Fitting a nanobody to the helices of a DUF721 protein

A protein surface that mixes oily and charged side chains asks two things of a binder. The oily groups need close-fitting partners that shield them from water, while the charged groups need to stay wet or meet an opposite charge. The largely helical site considered here, on a DUF721 domain-containing protein from Aureispira, posed both problems at once.

The target sequence, possibly one domain of the protein, was: MGFDIERENKKLRYRRTNDAPVGSVILRMLKAYGIEDKYFEARAKQLWHETMGPTISGYTQNIYVKNRKLYITISSASLRQEISYSKEKIRTFINEGIGQDFIKAVMIW

The starting binder was a 126-residue nanobody: QVQLVESGGGLVQAGDSLRLSCAASGRFFSSFAMGWFRQALGKEREFVAVISASGGSTYYTDSVKGRFTISRDNAKNTVYLQMNSLKPEDTAVYYCARAANILIDLSPDPSGYAYWGQGTQVTVSS

Predicted structure:
């Protein structure tokens, strides 16, 4: 699948016309193409590494989205336990940063 | 990309009040706890006050409890320190700081903060 979601997203943002918000057009296209999880996964990954600081970023092994759940794998057991108390704060923050209440739950392993 | 600019410092008399402001740039101000620290000449930087991201919780060092009030306006990306009943020992450069990540809440430890302002001088004369 050679679909470049970031490239397509940039094209749509440059075509701001009429009354419809650019975000709603993009969301309909993402849903129609079945790529919502991948699009928001890329956004969540970028946001996480930009805002969690080098220590947490360095212990983060993987970030992925499946069925609107955000999975974050943390290599440190003590850090994983600490982060697990903040799942809702993480969910709310990520959804705010991506501009849509898309992530339904955060899973820490 | 996060910049913090303090203002409102000055020279005042003991017993006076002063309000410091800290304007923050950058995204996600409302997601991070914010703190005030101070450093008197020849001393280490010390914790003064911290406010949670939502503004619902605060914590103060003992020497300022009841006299200082930290607050924030997330719509204006600004945190405040209202300083009442000022004493000469409150004389210091006051620094605004933003928590290093969204998981740090009410931390009095400077190592929990990643961004710092340039500081504003508060001088309290007898």
């Amino acid at each position: 699948m050679g679909f470049d979601i970031e490239r397509e997203n940039k094209k749509l943002r440059y075509r701001r016309t009429n009354d419809a918000p650019v975000g709603s057009v993009i969301l309909r296209m993402l849903k129609a193409y079945g790529i919502e999880d991948k699009y928001f996964e890329a956004r969540a990954k970028q946001l996480w590494h930009e805002t969690m600081g080098p220590t947490i970023s360095g212990y983060t092994q993987n970030i992925y989205v499946k069925n609107r759940k955000l999975y974050i794998t943390i290599s440190s057991a003590s850090l994983r336990q600490e982060i697990s108390y903040s799942k809702e704060k993480i969910r709310t923050f990520i959804n705010e940063g991506i501009g849509q209440d898309f992530i339904k739950a955060v899973m820490i392993w | 990309q996060v910049q913090l600019v303090e203002s409102g410092g000055g020279l005042v008399q003991a017993g006076d009040s002063l309000r410091l402001s800290c304007a923050a740039s950058g995204r996600f101000f409302s997601s991070f706890a914010m703190g005030w620290f101070r450093q008197a000449l020849g001393k280490e930087r010390e914790f003064v006050a911290v406010i949670s991201a939502s503004g619902g919780s605060t914590y103060y060092t003992d020497s300022v409890k009841g006299r200082f009030t930290i607050s924030r306006d997330n719509a204006k990306n600004t945190v405040y320190l209202q300083m009442n009943s000022l004493k000469p020992e409150d004389t210091a450069v006051y620094y605004c700081a933003r928590a290093a990540n969204i998981l740090i809440d009410l931390s009095p430890d400077p190592s929990g903060y990643a961004y710092w302002g340039q500081g504003t001088q508060v001088t309290v004369s007898s």

Nothing here was measured: all structures and outcomes are predictions. Residues are numbered sequentially along each chain, without an antibody numbering scheme.

At the start, the nanobody gripped with two loops. In CDR1, R27 hydrogen-bonded to the backbone of target G97, F28 lay against target L47, F93 and G97, and S31 touched F93. In CDR3, N101, I102 and L103 gathered around target M52. A script chose the changes, and each trial was built on and compared with the best design so far, called the template.

In trial 1, F28N+L103V, computed binding went down. Binder F28 had offered an aromatic ring to the target's L47 and F93, and L103 had reached its M52, I83 and I90. Both replacements were smaller, and asparagine was also polar, so lost hydrophobic contact was a plausible cause. The variant had no reliable pose to show which change mattered.

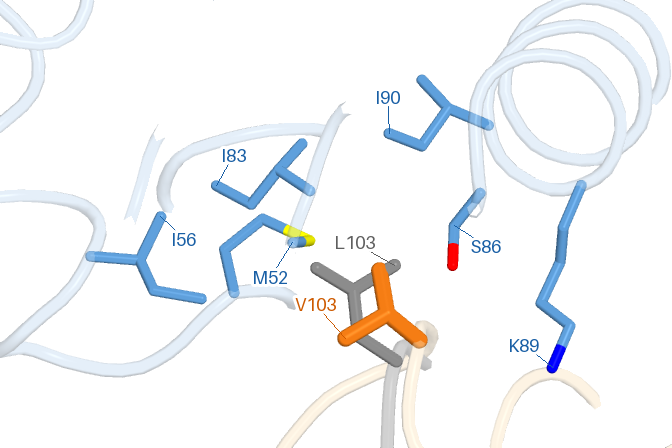
L103V near target M52, I83 and I90, with the old side chain in gray, the new one in orange and target residues in blue. Throughout, dashed lines are the polar contacts of just the one model drawn; the text counts only contacts that most of the models share.

Trial 2 combined F32I+N101R, and the modelled interface deteriorated sharply. Binder F32 had only grazed target T51, whereas N101 had rested on M52 and hydrogen-bonded to its backbone. A long, charged arginine may have been hard to accommodate there, but no dependable pose emerged, and the loss of the ring at 32 could also have contributed.

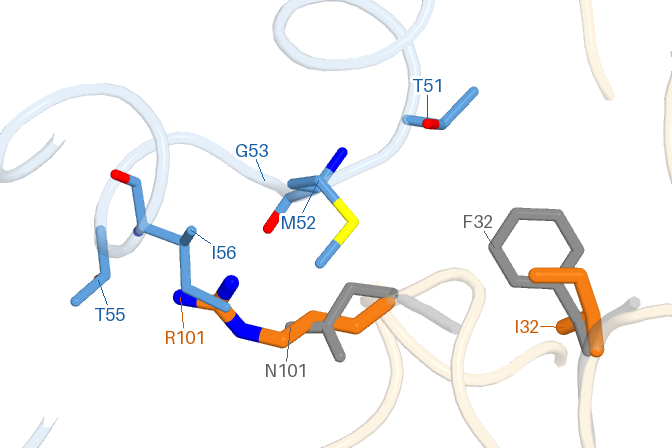
F32I+N101R laid onto the template's pose, near target T51, M52 and I56.

With F28N+L103G, trial 3, the modelled interaction got much weaker, and the binder could not be placed with confidence. This differed from trial 1 only in having glycine instead of valine at 103. The steeper decline suggested that even a short hydrophobic side chain there was worth having, although glycine may also have loosened the loop.

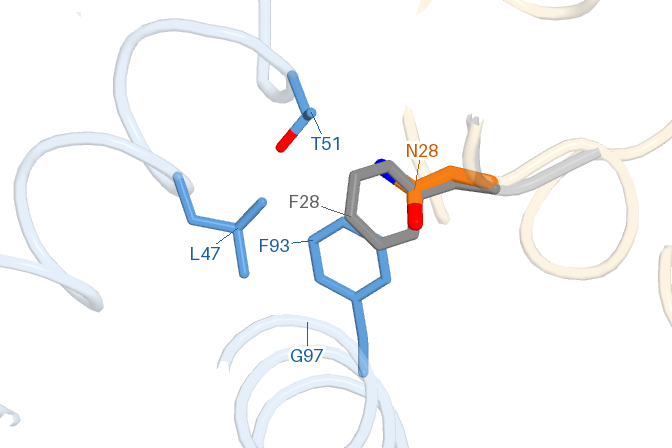
F28N laid onto the template's pose, near target L47, T51 and F93.

F32L+N101E, in trial 4, was predicted to destabilize the complex severely. The arrangement of the chains was again uncertain. As in trial 2, the ring beside target T51 was gone and a longer, charged residue replaced the asparagine on M52. With both signs of charge faring badly, size or the cost of shedding water seemed a possible explanation, though position 32 had changed each time.

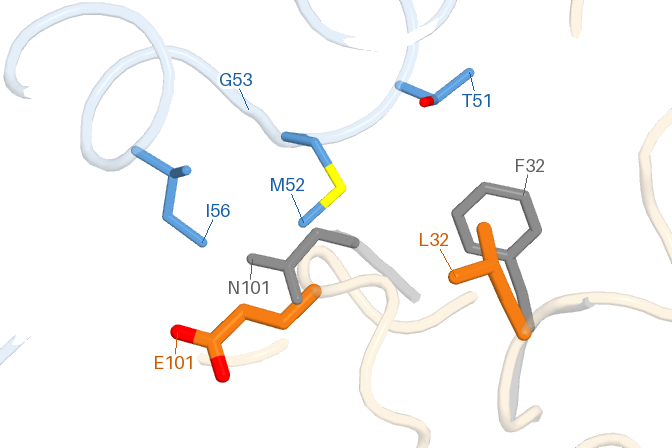
F32L+N101E laid onto the template's pose, near target T51, M52 and G53.

Trial 5 introduced A100N+N101L, and computed binding fell a long way. Binder A100 had skimmed target T51, M52 and G53, where a larger asparagine might not have fitted. Leucine at 101 carried no charge, but it could not make asparagine's side-chain hydrogen bonds. Without a trustworthy pose, the two effects could not be separated.

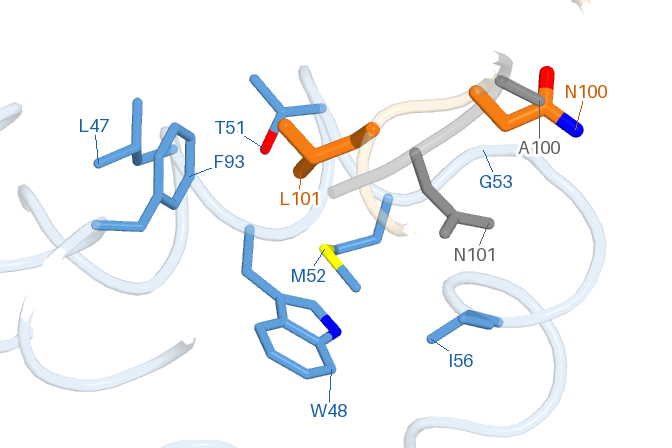
A100N+N101L laid onto the template's pose, near target T51, M52 and G53.

For trial 6, S31K+I102R, the modelled interaction became far weaker. Binder S31 had touched target F93, and I102 had nestled against both M52 and F93 while its backbone hydrogen-bonded to K89. Arginine at 102 would have put a positive charge on an oily patch close to a lysine. That was a reasonable suspect, but the pair gave no firm pose to check.

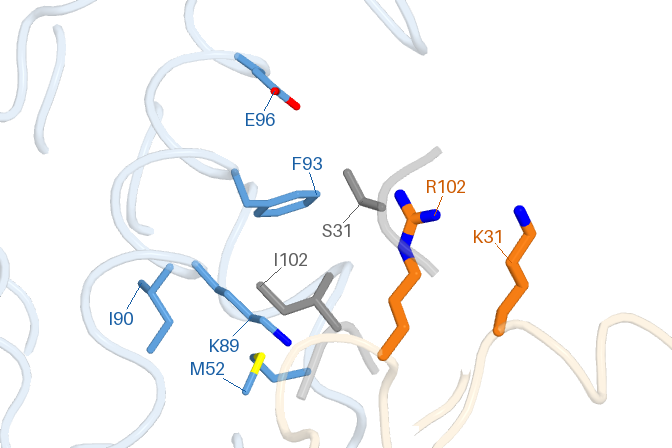
S31K+I102R near target M52, K89, F93 and E96.

Trial 7 made the changes N101D+I102W, and the modelled interface deteriorated badly, leaving the pose unresolved. Aspartate kept the shape of binder N101 but brought a charge up to the backbone of target M52. Tryptophan kept position 102 hydrophobic but needed much more room by M52 and F93. Either might have been enough to upset the fit.

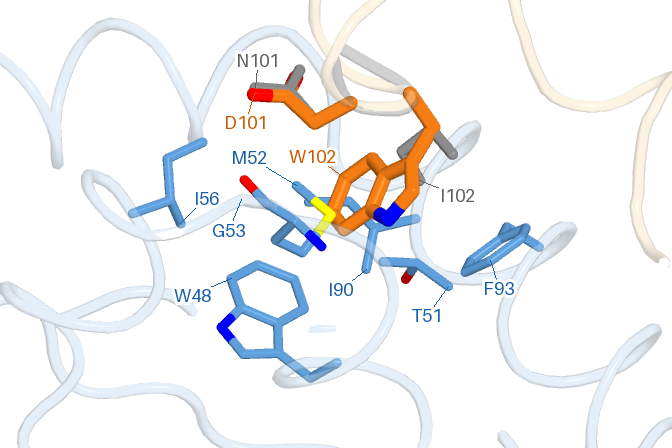
N101D+I102W laid onto the template's pose, near target M52, I90 and F93.

Trial 8 tested F28N alone, and computed binding stayed about the same. The binder gave up the ring's contacts with target L47, F93 and G97, but N28 hydrogen-bonded to E50 and settled against T51. Binder I102 also gained a backbone-to-backbone hydrogen bond with T51. Polar contacts apparently made up for the lost packing, which pointed to L103 as the main source of the losses in trials 1 and 3. The template kept F28.

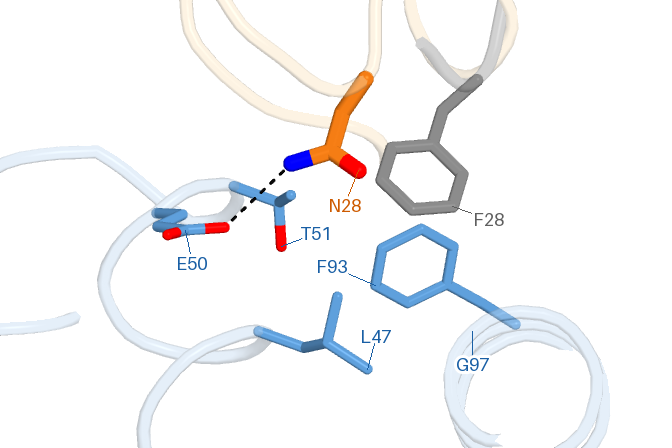
F28N near target L47, E50, T51 and F93.

The change in trial 9 was S31R, and the modelled interface improved. Like serine, the binder's new arginine lay against target F93, but it also reached E96 and formed a salt bridge. Its chemistry seemed to suit the spot, with a hydrocarbon stem for the ring and a positive tip for the acid. This variant became the template. In its model, binder R27 paired with target E50, I102 had the backbone bond to T51, and N101 and L103 each packed only against M52.

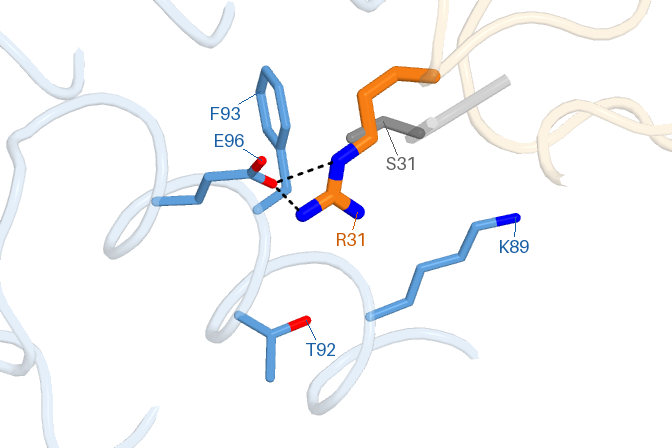
S31R near target F93 and E96.

In trial 10, R27N+L103R was predicted to destabilize the complex greatly. Asparagine at binder position 27 could not preserve the salt bridge to target E50, and arginine at 103 put a charge where leucine had covered M52. An ion pair and a hydrophobic contact were thus at risk together, and no credible pose remained to apportion the damage.

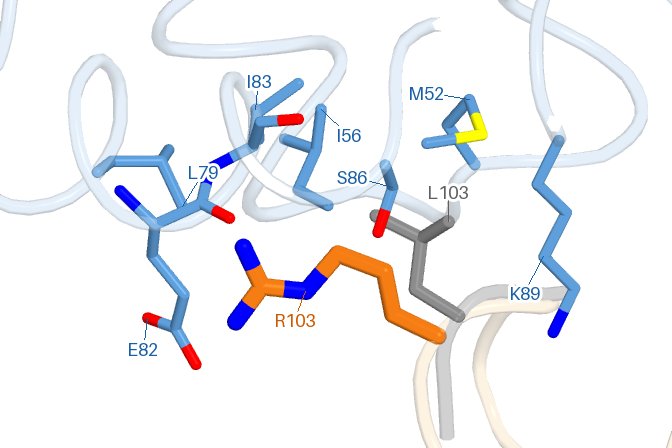
L103R laid onto the template's pose, near target M52, I83 and K89.

Computed binding went down steeply with R31F, trial 11. The binder's new ring packed against target F93, E96 and G97, but the salt bridge to E96 disappeared, and binder F28 lost its own contact with F93. Touching more of the target was evidently no substitute for pairing its charge, and the ring may also have competed with F28 for space.

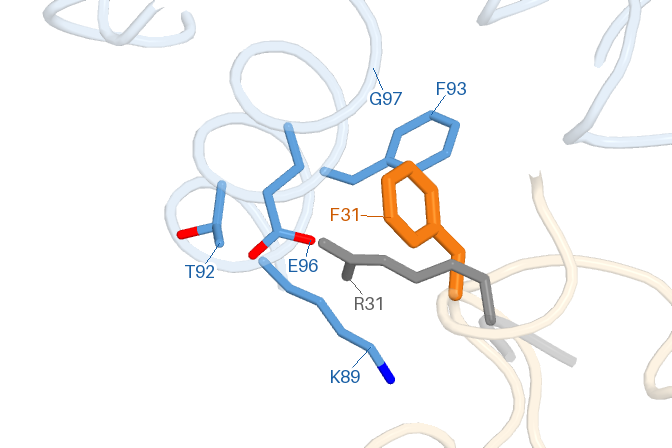
R31F near target F93, E96 and G97.

Trial 12 paired R27F+I102V, and the modelled interaction weakened greatly. Phenylalanine at binder position 27 had no charge to offer target E50, while valine shortened the side chain that had lain against M52 and F93. The pose was too uncertain to show whether one change or both were responsible.

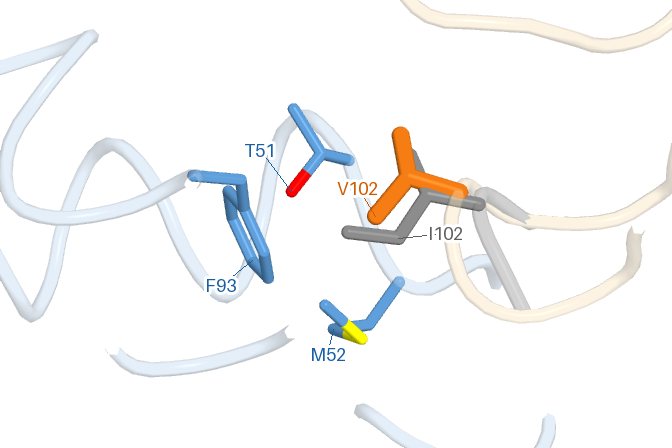
I102V near target T51, M52 and F93.

A114G, in trial 13, left computed binding essentially unchanged. This CDR3 position made no steady contact with the target as either alanine or glycine, so removing the methyl group apparently cost little. The template retained alanine.

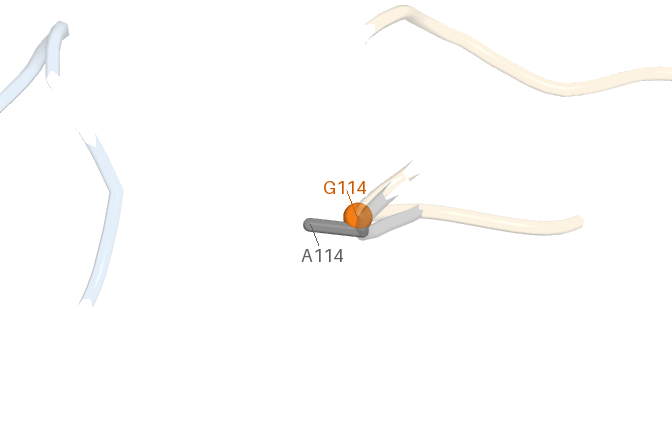
A114G, with the old binder laid onto the new pose and no target residue close enough to be drawn.

Trial 14 was I102A, and the modelled interface deteriorated. The binder's alanine kept the backbone bond to target T51 and touched T51 and F93, but no longer reached M52. The backbone bond to K89 shifted to binder L103, and F28 lost contact with F93. Since backbone bonding largely survived, the loss probably came from the missing hydrophobic bulk.

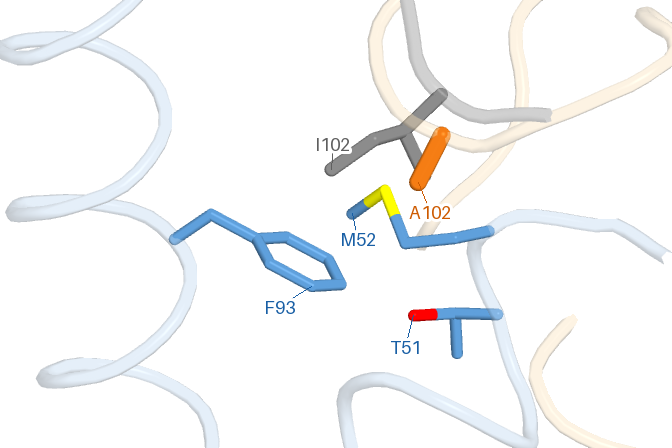
I102A near target T51, M52 and F93.

With N101T in trial 15, the modelled interaction got weaker. The binder's threonine still lay against target M52 and added I56, while L103 regained I83 and I90. These contacts did not explain the decline. Threonine's branch near the backbone may have suited the loop's shape less well than asparagine did.

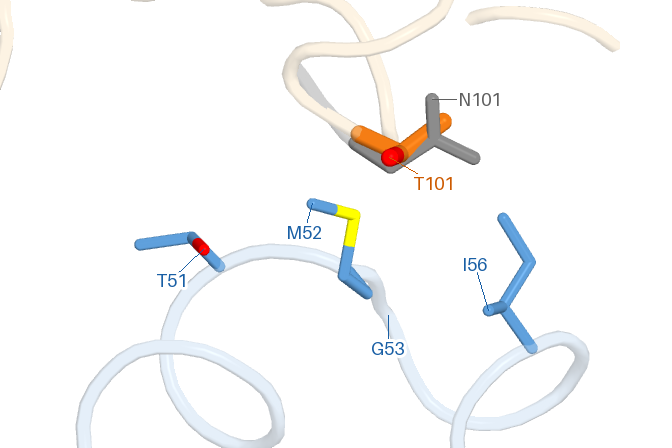
N101T near target M52 and I56.

Trial 16 brought together R31G+S57D, and computed binding went down. Glycine at binder position 31 hardly reached target F93 and could not pair with E96. Position 57, in CDR2, had no steady target contact before or after. The missing arginine was therefore the likelier cause, although the aspartate was not tested separately.

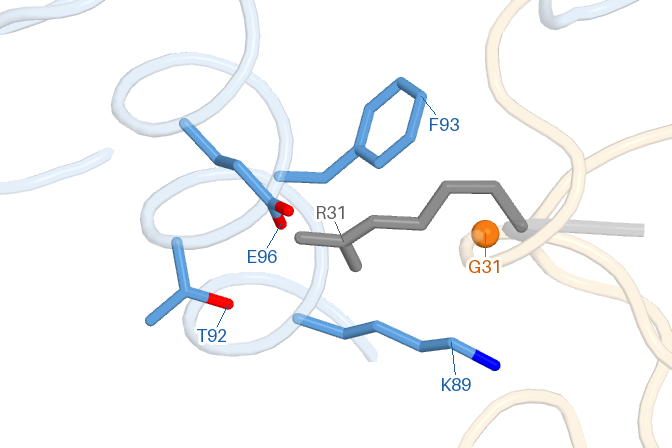
R31G near target F93 and E96.

R31K+F32Y, trial 17, was predicted to stabilize the complex. Lysine preserved the binder's packing on target F93 and its salt bridge to E96. Tyrosine kept a ring against T51 and added a hydrogen bond to that residue's backbone, which phenylalanine's side chain could not make. In CDR3, I102 gained packing against target T51, and L103 against I83 and S86. The new hydroxyl was an attractive explanation, but neither change was isolated. Both entered the template.

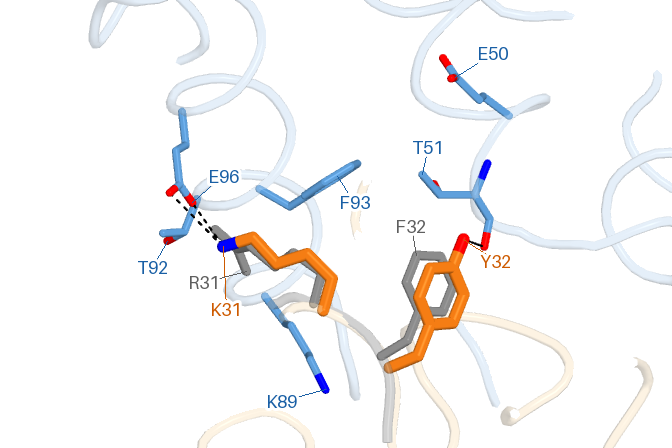
R31K+F32Y near target T51, F93 and E96.

In trial 18, D105E+A114G, the modelled interaction got stronger. Binder D105 had made no steady contact, but glutamate, one methylene longer, formed a salt bridge with target K89. G114 still had no steady contact, and that change had been neutral alone on an earlier template, so the extra reach at 105 probably accounted for the gain. Both changes were kept.

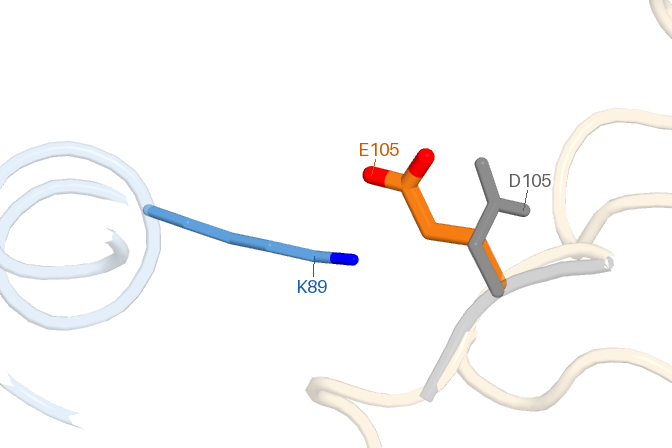
D105E near target K89.

That variant was the best overall. It differed from the start by S31K+F32Y+D105E+A114G, with a confidently modelled interface and much stronger predicted binding.

Its sequence was: QVQLVESGGGLVQAGDSLRLSCAASGRFFSKYAMGWFRQALGKEREFVAVISASGGSTYYTDSVKGRFTISRDNAKNTVYLQMNSLKPEDTAVYYCARAANILIELSPDPSGYGYWGQGTQVTVSS

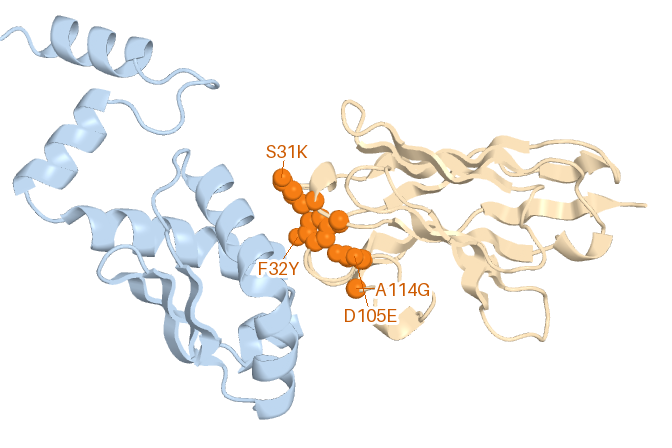
The whole final complex, with the target in pale blue, the binder in pale orange and the side chains that differ from the start as orange spheres.

For this target, the predictions favored a hydrophobic center with well-placed charges around it. At the center, binder I102 covered target T51, M52 and F93, and L103 covered M52, I83, S86 and I90. Medium-sized aliphatic side chains suited both positions. Variants with smaller or charged residues there, or tryptophan at 102, all lost computed binding, although most carried a second change. Asparagine remained the preferred residue at 101, where even threonine was a step down.

Around that center, the predictions favored lysine or arginine at binder position 31 to lie along target F93 and pair with E96, arginine at 27 for E50, and glutamate at 105 to reach K89. Tyrosine at 32 supplied both a ring and a hydrogen bond for T51, while position 28 accepted either phenylalanine or asparagine. The models argued against trading the salt bridge at 31 for an aromatic ring, and against trimming or charging the side chains that sat on M52.